The target is a MmcQ/YjbR family DNA-binding protein from Hyphomicrobiales.

Target sequence: MTPQDVRRIALALPEAIESQHLGRPEFRSGGKTFATLPDEQRVVLRLHHAQQERLVRIDPARFAPATGGFGQLGWTSLSLAGADEAALQEALKMAWRNVAPKSAIFRLRASV

Starting antibody Fv, with heavy (HC) and light (LC) chains each numbered sequentially: VH: QITLKESGPTLVKPTQTLTLTCTVSGFSLTSYSVHWIRQPPGKALEWLGVISDTGITNYNAAFMSRLTITKDNSKNQVVLTMNNMDPVDTATYYCARSTIYLEIFDYWGQGTLVTVSS VL: DIQMTQSPSSLSASVGDRVTITCKASQDIYNMLAWYQQKPGKAPKLLIYDADKRVTGVPDRFSGSGYGTDFTFTISSLQPEDIATYFCQQYYSSPATFGQGTKLEIK

Backbone model:
């Protein structure tokens, strides 16, 4: 997968927009950042610590805590080279649900 | 315009509790992290801790037993509480902003000197 | 904790001089290093992030380089308004740690 794939999938989520901070693309919903693209090799996802711990335990080849204090706050790195479309979609949706307004979450569930 | 400003006492006696307030403007505490960083005279800056946009805290292990960071989003205030002050805690105290995913401090307060002496 | 060793601790130079400040990390921090400027009585200002990227609005005379453990901050032609203390910061590992700073003065 590529950063362009991340952009496509993230911006398809309800009320998701792209912005940037210090030249790094970020994806926001409800005024909160749920994902960032620090480089071409990974996406960093806003996850709860329990979600991070589970993913890193089950799938350490693809998931790792983000570097620095971000990892201690639950931010989690996903390798784009190791990810397929389904893994990226599920990871981005998980991160988005952690910040999205409840009305947007209901809208996504209704579209299933 | 983004600003941060530290306020509180400039003189504290040993064993007392220090309380400093960081008042922010031009950004929301629900969208950015705020950190406390200090500089003892003639020494390097020391990172103390952070409070995230959702109120989750992380502290430097060297200080975590006596350090508390809280915030009031509606008042645009972040509060540092540091127990059991000692003369070695004499320093200029800063608050600084970062994003919730990048520990780079793009805006800082001017700092406030806190002297700990009897 | 990652130790950041900055040198020199003070530096005196003339207007127009090339100024170089170094920062060394006690372990690999990749490119995760920032440089700050702090003028007397003022808030610190972020100049360089990711070792070599200038913040928008920072003059071209300021630059950074390095990867791994050894980093350099350069002012290509010193100006009178560049009198300040400069310090590096790593953000690879928590806690964030800082160099001791370099006080820059004009001769």

All structures and binding effects described here, however plausible, are computed rather than measured.

## Design 1: HC E103T

HC E103T comes out behind the starting design, the initial template, in the prediction. The CDR-H3 glutamate hydrogen bonds to the backbone of target G69 and lies against F70. Threonine may be too short to do the same, but the variant cannot be placed reliably, so its contacts are unknown.

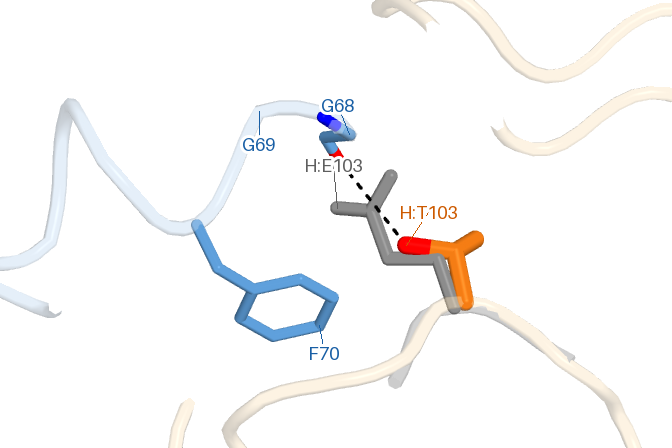
HC E103T beside target G68, G69 and F70, with the old side chain gray, the new one orange and target residues blue. These views use one predicted model apiece and draw its polar contacts as dashes; only those that persist from model to model count as bonds in the text.

## Design 2: HC I100P

With HC I100P, the modelled interface improves. Proline keeps this CDR-H3 position's packing and backbone hydrogen bond with target W75 but gives up contact with R46. Elsewhere, HC S31 gains a hydrogen bond to target R28, HC T54 meets target K32 and HC D106 meets target H21, while HC E103 loses its bond to target G69. Proline restricts the backbone and may steady a favorable loop shape. This design becomes the template.

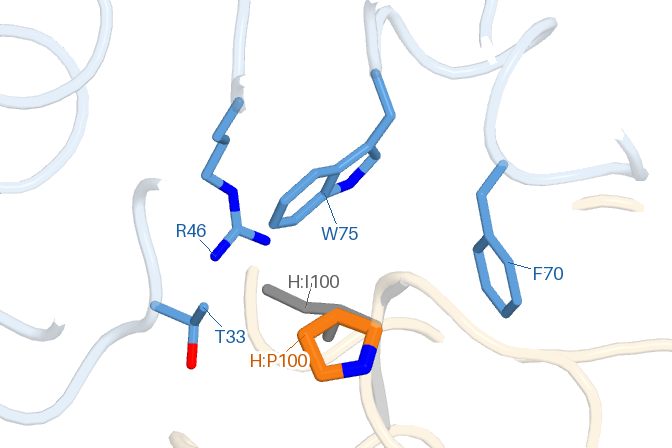
HC I100P with target T33, R46, F70 and W75.

## Design 3: HC D53N and HC L102Y

The pair HC D53N and HC L102Y is far less likely to bind, by the model. In the template, HC D53 in CDR-H2 forms a salt bridge with target R46, and HC L102 in CDR-H3 rests against target R24. Lost charge, added bulk or both could be responsible; the variant has no dependable structure to distinguish them.

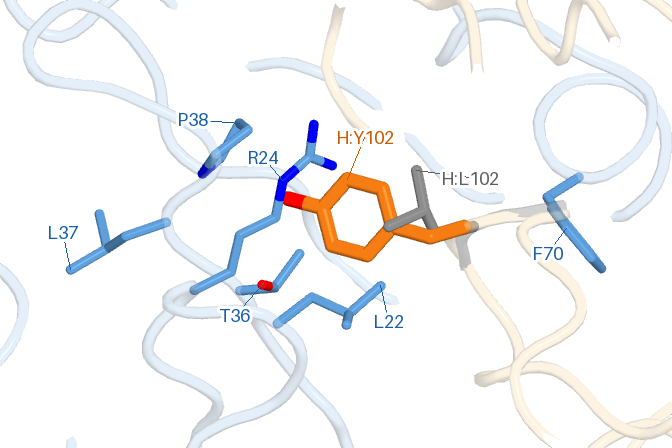
HC L102Y, laid onto the earlier design's pose, near target L22, R24, T36 and F70.

## Design 4: HC T99H

HC T99H is expected to reduce affinity sharply. Histidine contacts target H21 as the CDR-H3 threonine does, but other positions lose their hold. The hydrogen bonds from HC T30 to target K32 and from HC S31 to target R28 disappear, as does the contact between HC T54 and target K32. The larger ring may push the neighboring loops out of position.

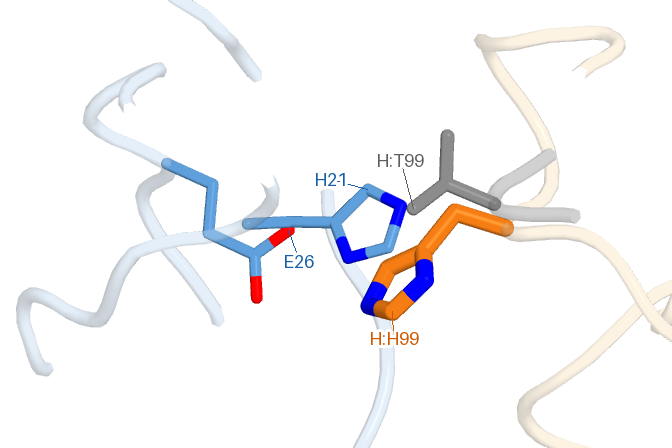
HC T99H next to target H21 and E26.

## Design 5: HC S31M

HC S31M comes out level with the template in the prediction. The CDR-H1 serine hydrogen bonds to target R28 and the backbone of target G31, whereas methionine only grazes them. These bonds appear to add little, perhaps because water can satisfy the same groups. The template is unchanged.

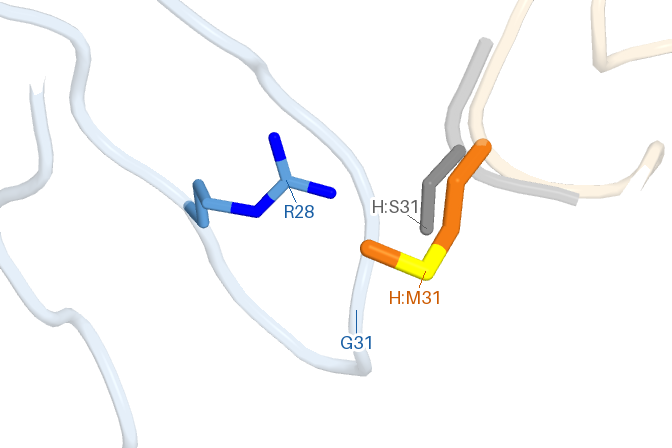
HC S31M with target R28 and G31.

## Design 6: HC L102F

The modelled interface deteriorates with HC L102F. Phenylalanine retains leucine's contact with target R24 and also reaches L22, but HC S31 loses its hydrogen bond to target R28 and HC D106 parts from target H21. The ring seems to obtain its extra contact at the expense of the surrounding fit.

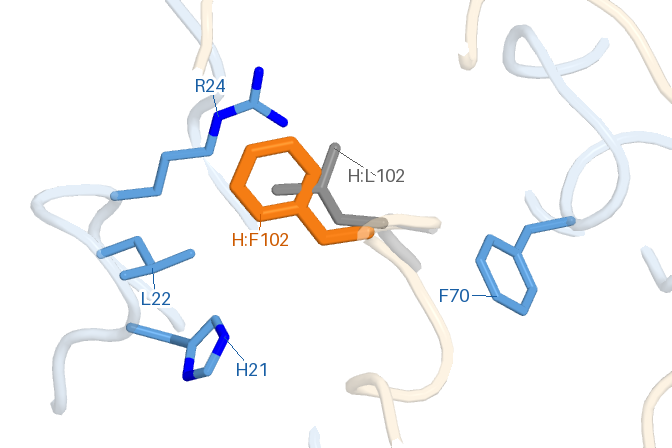
HC L102F among target H21, L22, R24 and F70.

## Design 7: LC S93I

LC S93I is expected to leave affinity about the same and is not carried forward. Serine and isoleucine both make only marginal contact with target G68, suggesting that this CDR-L3 side chain is peripheral. HC T54 loses contact with target K32 at no evident cost.

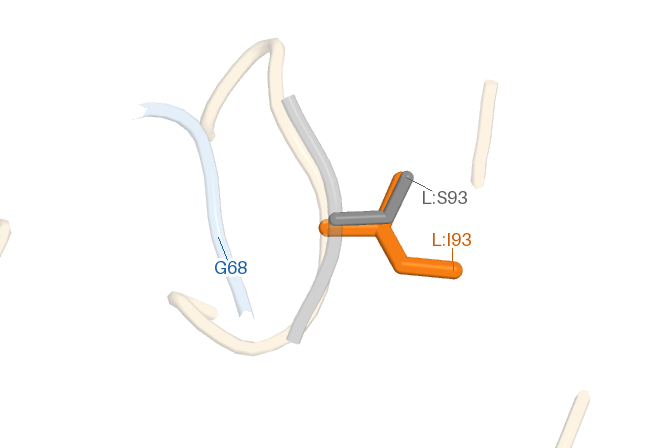
LC S93I beside target G68.

## Design 8: HC L102S

HC L102S comes out ahead in the prediction. Where leucine presses against target R24, serine only skims R24 and F70, and HC D106 exchanges packing against target H21 for a hydrogen bond. Taken with the phenylalanine result, this suggests that a small polar residue suits the space beside the charged arginine and lets CDR-H3 settle. The edit joins HC I100P in the template.

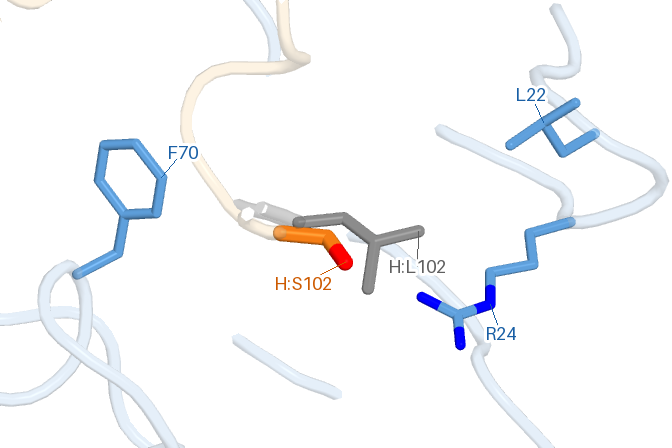
HC L102S with target L22, R24 and F70.

## Design 9: HC D53A

HC D53A makes the antibody much less likely to bind, by the model. Alanine cannot form the aspartate's salt bridge with target R46, and no reliable binding arrangement emerges. Both designs that remove this carboxylate fall far behind, and this one isolates the position, pointing to the charge pair as an anchor.

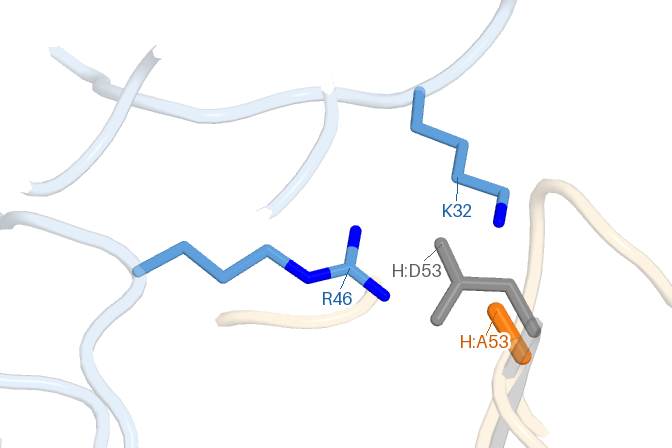
HC D53A near target K32 and R46.

## Design 10: LC Y92D

LC Y92D is expected to reduce affinity. The hydrogen bond between the CDR-L3 backbone and that of target G68 survives, but the tyrosine's packing against target T67 is gone, and HC I56 loses contact with target L73. A short, charged side chain is probably a poor substitute for the broad aromatic surface.

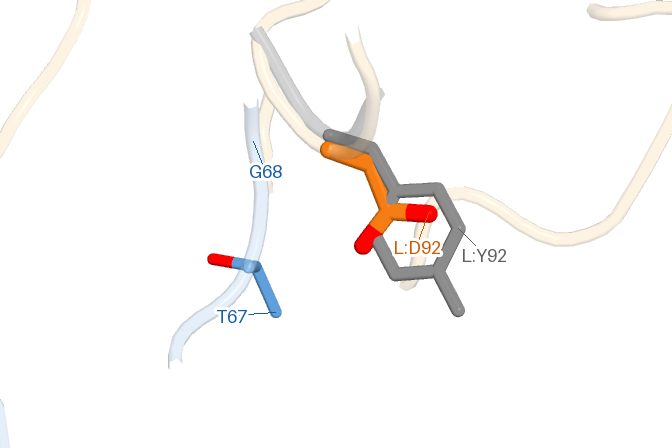
LC Y92D alongside target T67 and G68.

## Design 11: LC Y49L

The framework edit LC Y49L falls behind in the prediction. Tyrosine both lies against target L22 and hydrogen bonds to its backbone; leucine keeps only the nonpolar contact. HC I104 also loses touch with target L22, so the shorter, branched side chain may leave this patch less well enclosed.

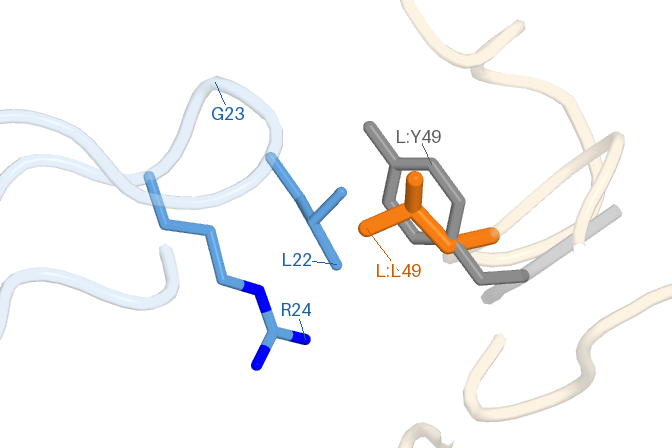
LC Y49L with target L22, G23 and R24.

## Design 12: LC M32E

LC M32E is expected to enhance affinity. Glutamate preserves the CDR-L1 methionine's packing against target T67 and adds a hydrogen bond to it, while LC V55 gains contact with target L22. A side chain of similar length with a polar tip plausibly suits threonine, which offers both a methyl and a hydroxyl group. The edit enters the template.

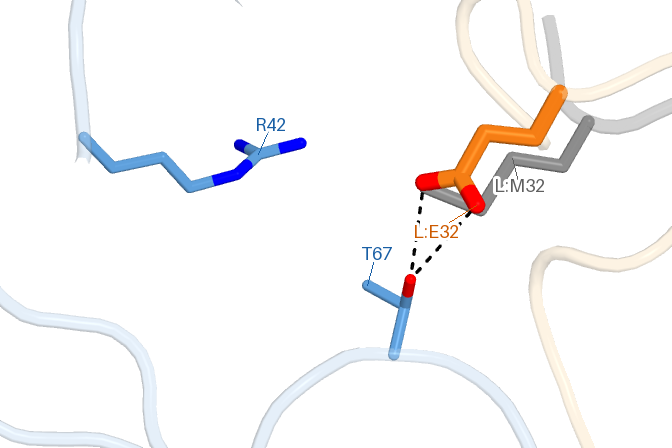
LC M32E near target R42 and T67.

## Design 13: HC T99Y and LC S93N

Together, HC T99Y and LC S93N come out far behind in the prediction. In the template, HC T99 sits against target H21 and LC S93 only brushes target G68; the variant's placement is too uncertain to assign contacts. The earlier single edits make bulk at HC 99 the likelier cause, although neither substitution is tested alone.

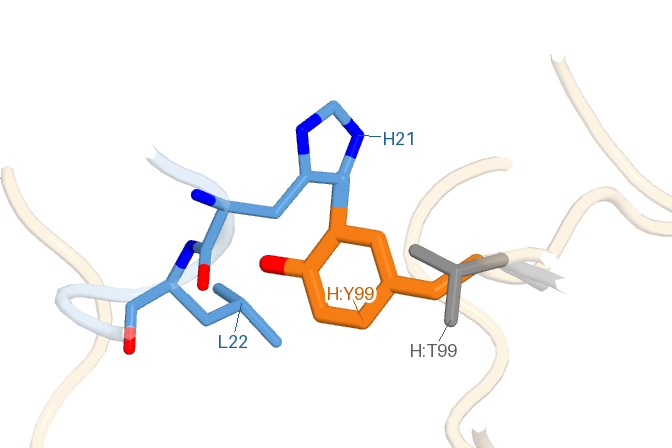
HC T99Y beside target H21 and L22.

## Design 14: HC S33A and HC T54D

When HC S33A and HC T54D are combined, the modelled interface improves. Alanine in CDR-H1 contacts target F70, as serine does. The new CDR-H2 aspartate trades threonine's contact with target K32 for a salt bridge to R46, and LC V55 loses contact with target L22. Added negative charge beside a basic patch and a nonpolar group against an aromatic ring could each help, so neither edit takes sole credit. Both pass into the template.

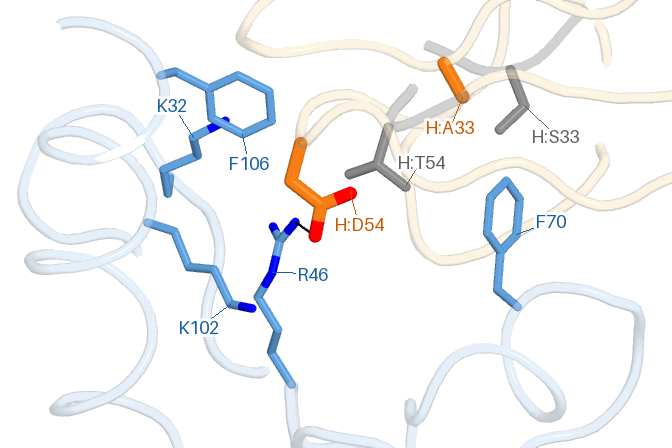
HC T54D and HC S33A with target K32, R46, F70, K102 and F106.

## Design 15: LC Y91R and LC Y92W

With LC Y91R and LC Y92W, the design is about as likely to bind as the template, by the model. Tryptophan preserves the packing against target T67 and the backbone bond to G68. Arginine replaces a loosely engaged tyrosine and brings positive charge close to target R24. HC S102 loses a hydrogen bond that it makes to target R24 in the current template, while HC E103 gains contact with target G68. Opposing effects may cancel, and neither edit is kept.

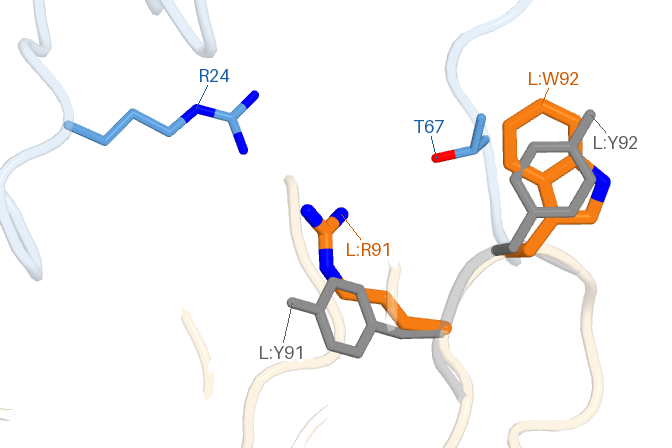
LC Y92W and LC Y91R near target R24 and T67.

## Design 16: HC D54N and HC S98A

The modelled interface deteriorates under HC D54N and HC S98A. Neutral asparagine gives up the salt bridge to target R46, and alanine loses the CDR-H3 serine's faint contact with target F70. HC A33, H35 and V50 also come away from target F70. The cost may lie in the missing charge, the looser packing around that ring, or both.

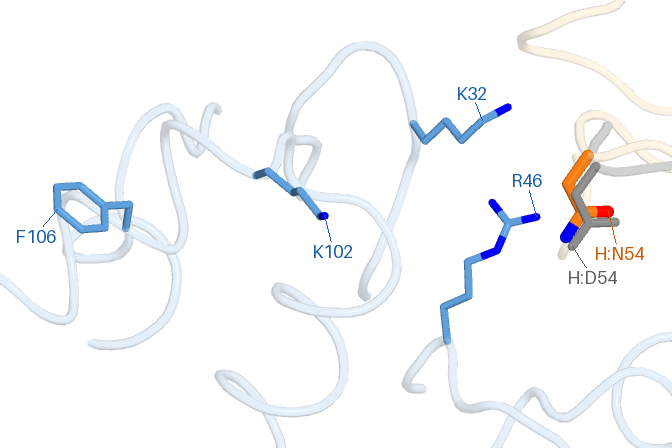
HC D54N among target K32, R46, K102 and F106.

## Design 17: LC D50Q

LC D50Q leaves predicted affinity essentially unchanged and is not adopted. The CDR-L2 salt bridge to target R24 disappears, and glutamine makes only a glancing contact with target P38. HC S102 also loses its bond to target R24. New contacts from HC Y101 to target R24 and from LC V55 to target L22 may compensate.

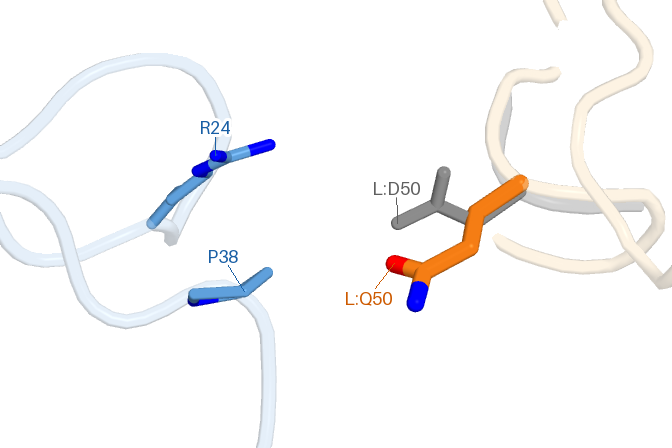
LC D50Q with target R24 and P38.

## Design 18: LC Y49M

LC Y49M comes out even in the prediction, so the template stands. Like leucine, methionine keeps contact with target L22 but loses the hydrogen bond to its backbone, and HC I104 again parts from that residue. However, methionine also reaches target R24, and LC V55 meets target L22. The hydrogen bond therefore seems dispensable when enough packing replaces it.

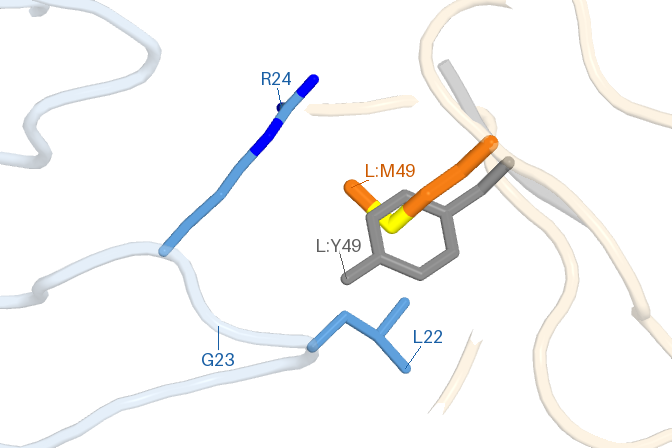
LC Y49M beside target L22, G23 and R24.

## The final design and what the predictions favor

Design 14 is the best overall, carrying HC S33A, T54D, I100P and L102S together with LC M32E. It comes out far ahead of the start in the prediction, and its interface is modelled with confidence.

Final sequence: VH: QITLKESGPTLVKPTQTLTLTCTVSGFSLTSYAVHWIRQPPGKALEWLGVISDDGITNYNAAFMSRLTITKDNSKNQVVLTMNNMDPVDTATYYCARSTPYSEIFDYWGQGTLVTVSS VL: DIQMTQSPSSLSASVGDRVTITCKASQDIYNELAWYQQKPGKAPKLLIYDADKRVTGVPDRFSGSGYGTDFTFTISSLQPEDIATYFCQQYYSSPATFGQGTKLEIK

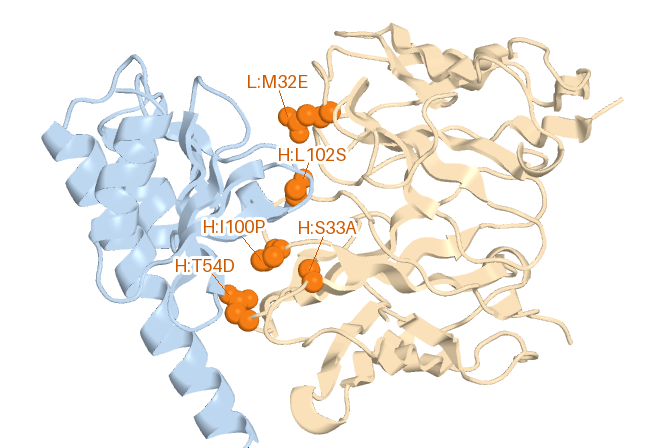
The whole final complex, with the target pale blue, the binder pale orange and side chains that differ from the start as orange spheres.

The predictions favor acidic residues at HC 53 and 54, facing the basic patch of target K32 and R46, with the strongest evidence for HC D53. In CDR-H3 they favor a compact threonine at HC 99 against target H21, proline at HC 100 against target W75, a small polar serine at HC 102 beside target R24, and glutamate at HC 103, which in the final model contacts target F70 and again bonds to the G69 backbone. HC A33, H35 and V50 also surround target F70. HC Y101 engages target E26, T33, T36 and W75, although no edit tests its importance.

On the LC, the preferred residues are glutamate at 32 and an aromatic at 92, both against target T67, and tyrosine or methionine at 49, against target L22. HC 31, LC 50 and LC 93 tolerate the single edits tried, so a modelled hydrogen bond or salt bridge is not always needed. The predictions disfavor removing charge from the CDR-H2 aspartates, placing bulky rings at HC 99 or 102, and shortening HC E103 to threonine, LC Y49 to leucine or LC Y92 to aspartate.